# Reshaping a minibinder for a Finegoldia alkaline-shock protein

The target is an alkaline-shock protein from Finegoldia, or possibly one domain of it. Its binding site is largely helical, with greasy and charged side chains close together.

Target sequence: MNNKFNNGSVKISNDIISLIAAEACMEVEGVKAIMTPQSEKVNIQKGAQKSVIIEILDNAVNVRAHIEVDSEYNIKDVCYKVQKKIKENIGMMTGLVVINVDVVCEKISI

Starting 73-residue minibinder: DEEDEEEFFELFIKALRLYTKLKKKLAKKKGKKGKKTKELLKRIKEILQEMIMNGGADIEAMEERIEEIMEEA

The binder's first helix lies across target I16, L19, I20, E23 and E27, while its second meets target M92 and M93. Every structure and outcome here is computed, and none is measured. Each trial mutates the binder's best version so far, the baseline.

## 1. What do F12I, I13L and K23Y do to helix 1?

Together they underperform in silico, so the starting design stays. In that design, F12 rests on target I16 and I20, I13 meets target L19 and Q45, and K23 forms a salt bridge with target E27. The mutant cannot be placed reliably. Losing the ring or the charge could matter, but the effects are inseparable.

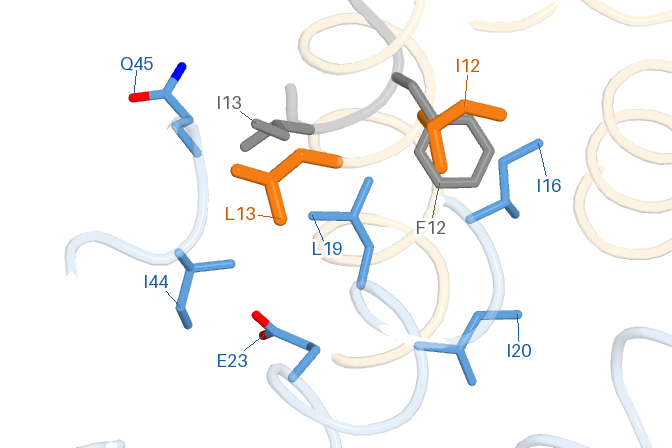
Binder I13L and F12I near target I16, L19, I20 and Q45, with old side chains gray, new ones orange and target residues blue. In every panel, a dashed line is a polar contact in that particular model; a bond that most other predictions lack is treated as absent in the text.

## 2. How does the binder take F9I, Y19F and K24R?

This set ranks better and becomes the baseline. I9 keeps the contact with target L19 but gives up D15. Without its hydroxyl, F19 reaches target M92 as well as M93, plausibly a better match for greasy methionines. R24 hydrogen-bonds to the backbone of target M26, which lysine only grazed, and binder L48 now touches target M93. No single mutation can claim the gain.

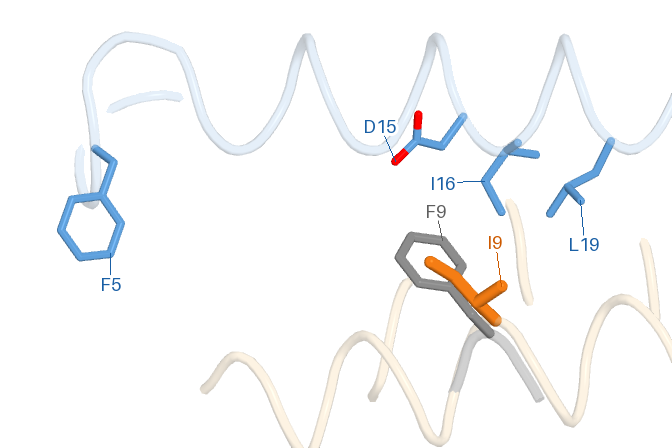
Binder F9I beside target D15, I16 and L19.

## 3. What follows from D1T, L16R and R17K?

Predicted affinity is far lower, with no dependable binding geometry, and the set is dropped. D1 has no lasting target contact and R17 only marginal ones, but L16 nestles among target L19, I20, E23 and M93. Putting a charge into that mostly greasy spot is the likeliest problem, even with E23 nearby.

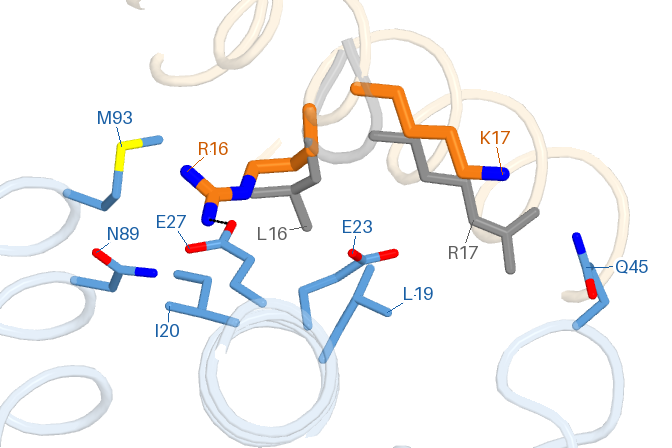
Binder L16R and R17K near target L19, I20, E23 and M93.

## 4. What does F8M change?

F8M is predicted to destabilize the complex, so phenylalanine stays. Its ring leans on target I16, whereas methionine finds no lasting partner. Binder L16 also loses target I20, and binder L48 and Q49 lose their packing against M93. The rigid ring may help seat the whole binder.

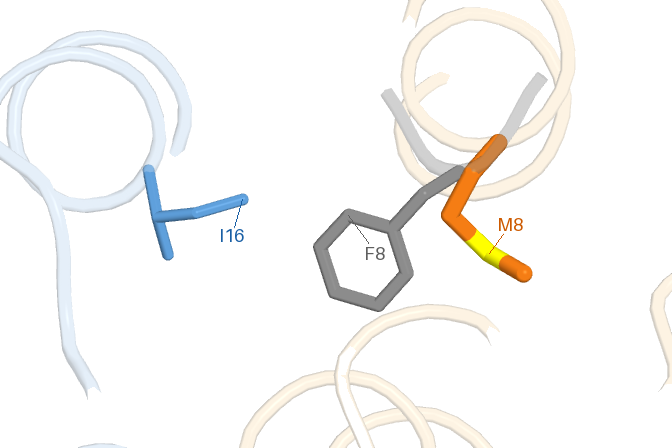
Binder F8M beside target I16.

## 5. Where do E5M, L16N and Q49F lead?

The trio ranks far worse and is discarded, with no trustworthy placement on the target. E5 has no regular partner to lose. However, L16N puts a small polar group at a greasy center, and Q49F removes the amide that hydrogen-bonds to the backbone of target M92. Either could be costly.

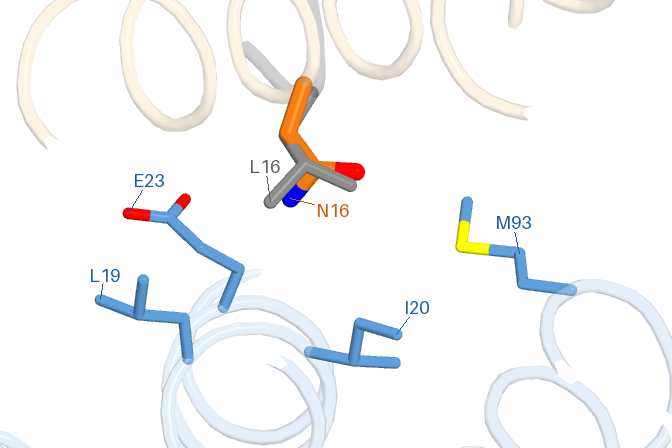
Binder L16N near target L19, I20, E23 and M93.

## 6. What happens with I13V, T20N and G34R?

The combination outperforms the baseline in silico and replaces it. The shorter V13 keeps target Q45 but releases L19. N20 stays against target E27 without threonine's hydrogen bond to E23. Binder R17 settles against target E23, and binder K23 switches its salt bridge from target E27 to E88.

Position 34 stays out of steady contact, though replacing glycine may firm up helix 2. The contacts don't clearly explain the gain.

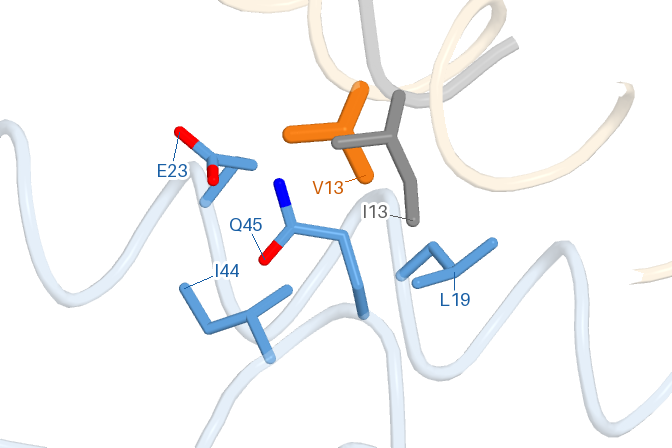
Binder I13V near target L19, E23 and Q45.

## 7. What comes of F12L, L48E and Q49R?

These are predicted to be very damaging and are not kept. No reliable complex emerges. In the baseline, F12 spans target I16, L19 and I20, L48 touches target M93, and Q49 skims M92 and M93. The mutations shrink the first contact and bring charges to the methionines, both plausible liabilities.

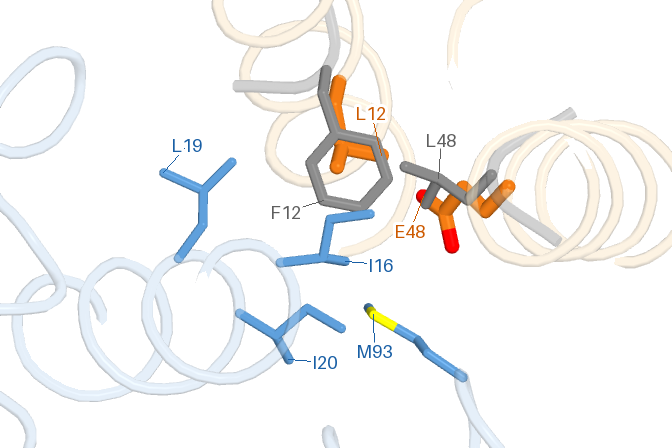
Binder F12L and L48E with target I16, L19, I20 and M93.

## 8. How do F12Q, L16V and R24Y fare?

They rank far worse, leaving the baseline in place. Polar Q12 retains only target I16, and Y24 forfeits the salt bridge that R24 now makes with target E27. V16 keeps leucine's partners, but the binder shifts, pulling its F8 off target I16 and its I9 off target L19. Keeping the same neighbors at one position evidently doesn't guarantee the same fit.

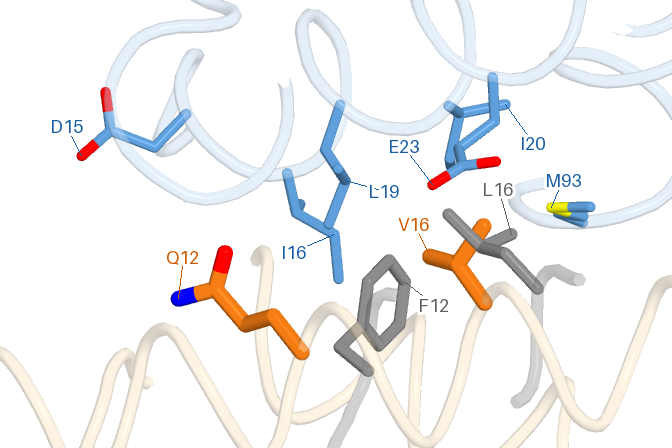
Binder L16V and F12Q near target I16, L19, I20, E23 and M93.

## 9. What is the effect of K45L on helix 2?

Predicted affinity is much higher, and K45L joins the baseline. Lysine touches only target M92, while leucine lies against both M92 and M93. Binder Q49 also regains its contact with M93. With just one mutation, the credit is clear. The likely reason is that leucine covers the methionines without bringing a charge along.

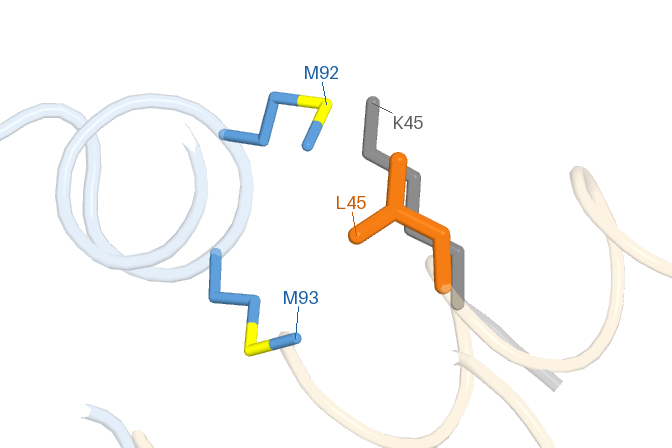
Binder K45L beside target M92 and M93.

## 10. Do E10K, K38Q and E68A matter?

They are predicted to be tolerated, but bring no gain and are not adopted. Position 10 just brushes target Q45 with either charge. Positions 38 and 68, on helices 2 and 3, have no lasting target contact before or after, which probably explains the indifference.

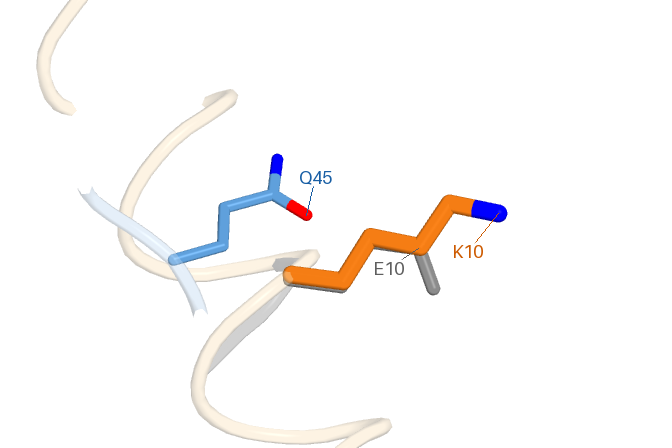
Binder E10K near target Q45.

## 11. Does L22I make a difference?

The design ranks about the same, and L22 stays. Although it belongs to helix 1, neither leucine nor isoleucine here engages the target steadily. The swap preserves size and greasiness, so there is probably little for the interface to notice.

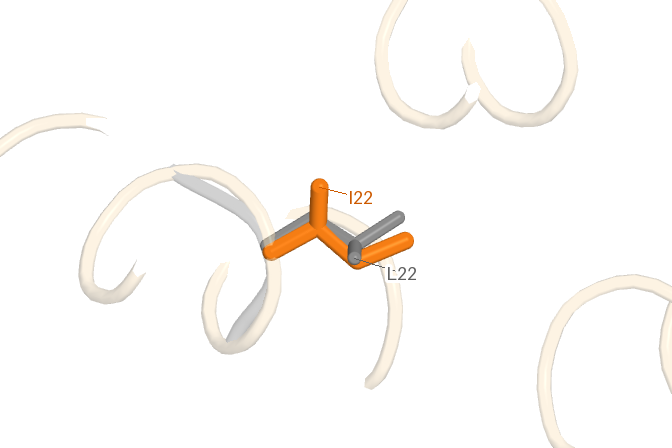
Binder L22I, with no target residue close enough to draw.

## 12. What does F19M do?

It underperforms badly in silico and is rejected. Phenylalanine covers target M92 and M93, but methionine holds only M93. Binder L45 loses M93 too. Binder R24 surrenders its salt bridge with target E27 to K23, which ends up near the like charge of target K85. A broad ring seems to organize this patch in a way that a flexible chain does not.

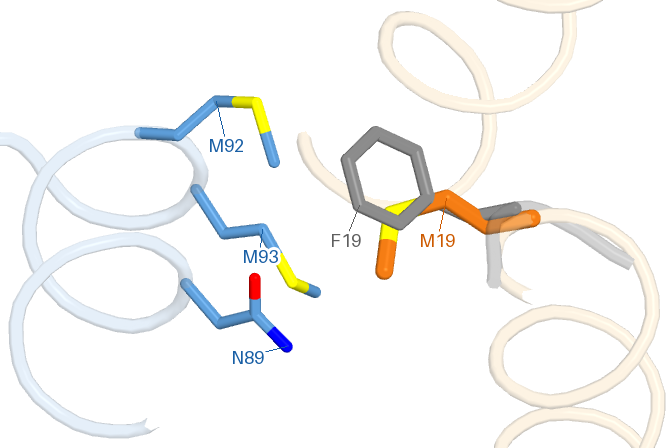
Binder F19M near target N89, M92 and M93.

## 13. What if F19M comes with L48I and I52T?

The set is predicted to destabilize the complex severely, so the baseline holds. This time M19 reaches both target methionines, and I48 still meets M93. T52 trades isoleucine's greasy contacts with target I12 and M93 for a hydrogen bond to the M93 backbone, keeping I16. The same salt-bridge reshuffle appears. Because F19M alone already ranks far worse, this says little about its companions.

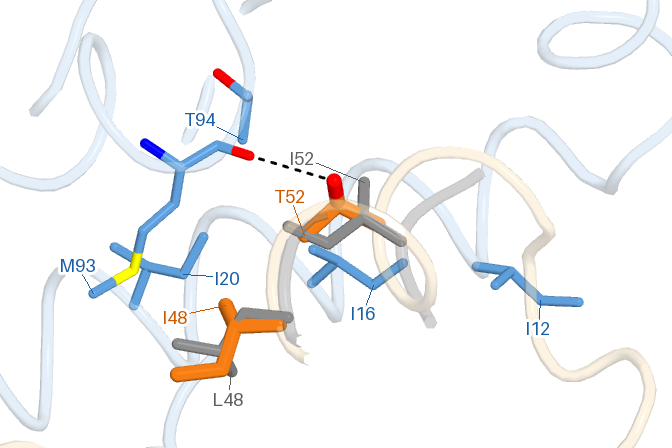
Binder I52T and L48I near target I12, I16, M93 and T94.

## 14. How do L45V, Q49V and M53Y play out?

They rank worse and are left behind. Y53 gains contacts that methionine lacks, touching target I12 and T94 and hydrogen-bonding to the T94 backbone. But V45 only grazes target M92, V49 loses the hydrogen bond to its backbone, and binder I52 slips off target I16. The new contacts apparently don't repay those losses.

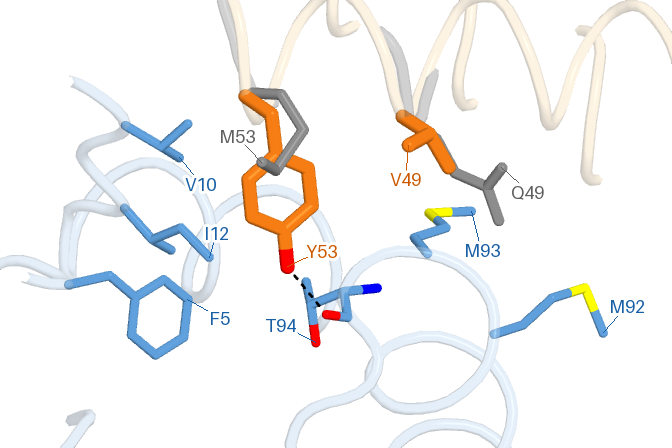
Binder M53Y and Q49V near target I12, M92, M93 and T94.

## 15. What results from I9V, K23H and L45Y?

Predicted affinity falls sharply, and none is kept. V9 retains target L19 and Q45, though binder F8 loses target I16. H23 touches target M92 but abandons the E88 salt bridge. Y45 replaces leucine's packing on both methionines with a hydrogen bond to the M92 backbone, while binder Q49 moves its own bond to M93. Polar bonding may be a poor substitute for greasy coverage here.

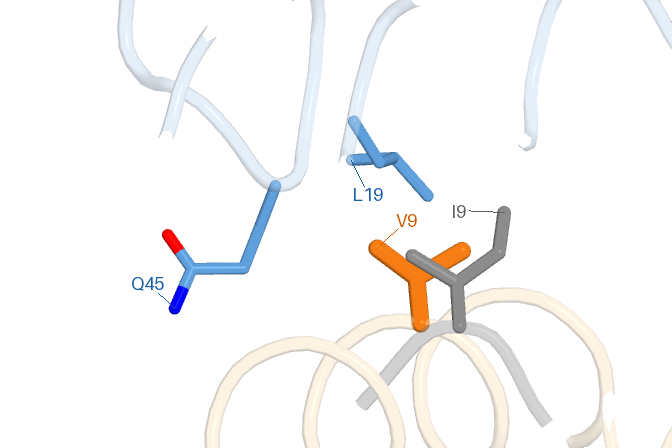
Binder I9V beside target L19 and Q45.

## 16. What about F12L, L16F and F19E?

This set is predicted to be highly damaging and is dropped, with no credible docked arrangement. Position 12 loses its ring over target I16, L19 and I20, position 16 gains bulk between target L19 and M93, and position 19 presents an acid to the methionines. Any of these could be responsible.

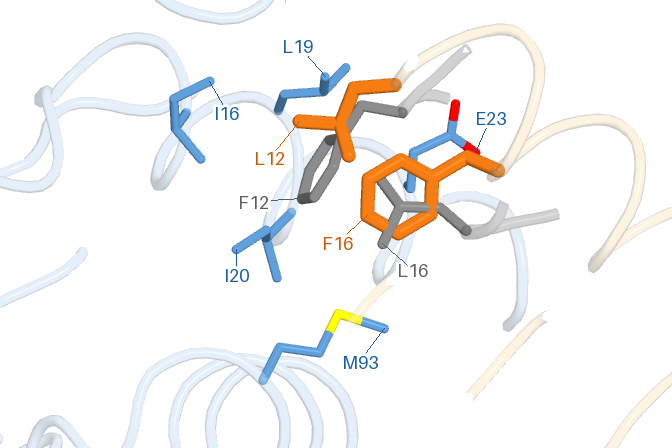
Binder L16F and F12L near target I16, L19, I20, E23 and M93.

## 17. How does the complex respond to I9L, R17Y and G55K?

The design ranks far worse, so the baseline is unchanged. L9 loses target Q45 and scarcely reaches L19. Y17 cannot reproduce arginine's salt bridge with target E23, and loop position 55 remains out of steady contact. Binder F8 and R24 also lose target I16 and E27, respectively, suggesting that helix 1 loosens along its length.

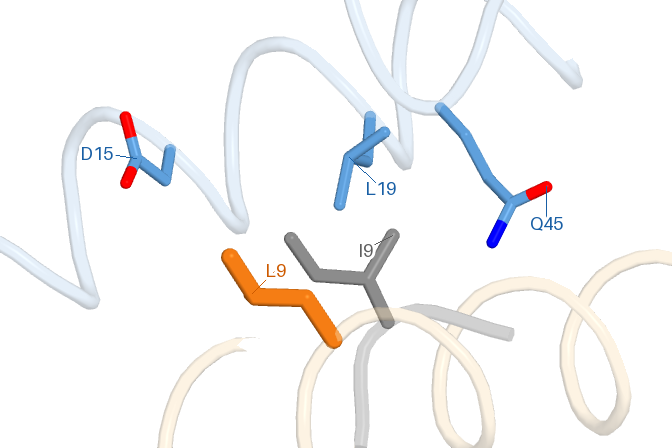
Binder I9L near target D15, L19 and Q45.

## 18. What does E10K do alone?

Predicted affinity is essentially unchanged, and E10 stays. Glutamate and lysine both merely skim target Q45. As trial 10 suggested, charge seems to matter little at this fringe position.

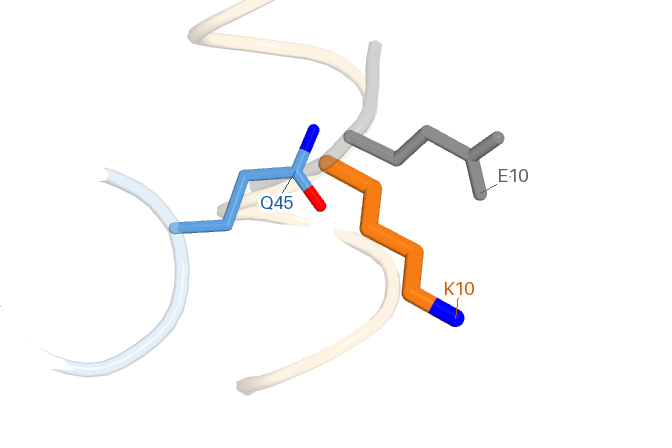
Binder E10K alone, beside target Q45.

## What does this target want from a binder?

The best design comes from trial 9. It carries F9I, I13V, Y19F, T20N, K24R, G34R and K45L, ranks far better than the start, and has a confidently predicted interface.

Final sequence: DEEDEEEFIELFVKALRLFNKLKRKLAKKKGKKRKKTKELLKRILEILQEMIMNGGADIEAMEERIEEIMEEA

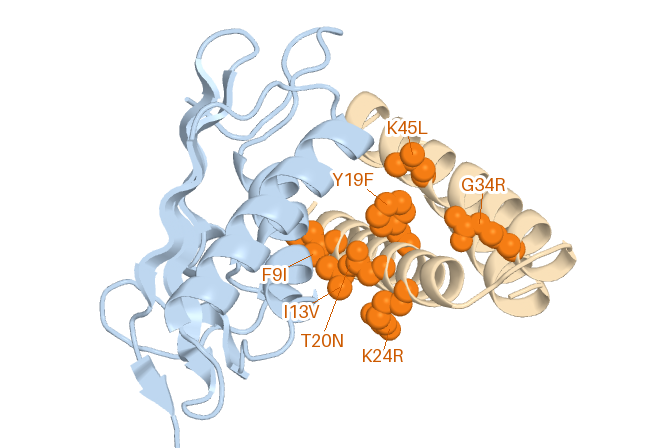
The final complex, with the target pale blue, the binder pale orange and side chains that differ from the start as orange spheres.

The predictions favor a greasy stripe on helix 1. Binder F8, I9, F12 and L16 cover target I16, L19 and I20, with V13 alongside at target Q45. Target M92 and M93 are best served by a ring at binder position 19 and leucine at 45, supported by L48, I52 and the backbone hydrogen bond from Q49. Single mutations back F8, F19 and L45, while the evidence for the others comes from combinations.

Around that core, the predictions favor positive side chains facing target acids: binder R17 with E23, K23 with E88, and R24 with E27. Binder N20 adds a hydrogen bond to target N89.

They disfavor swapping the rings at 8 or 19 for methionine. They also disfavor sets that replace F12 or L16, introduce charges against the target's methionines, or remove those salt bridges. Binder positions 10, 22, 38 and 68 appear tolerant of the changes tried, but offer no predicted gain.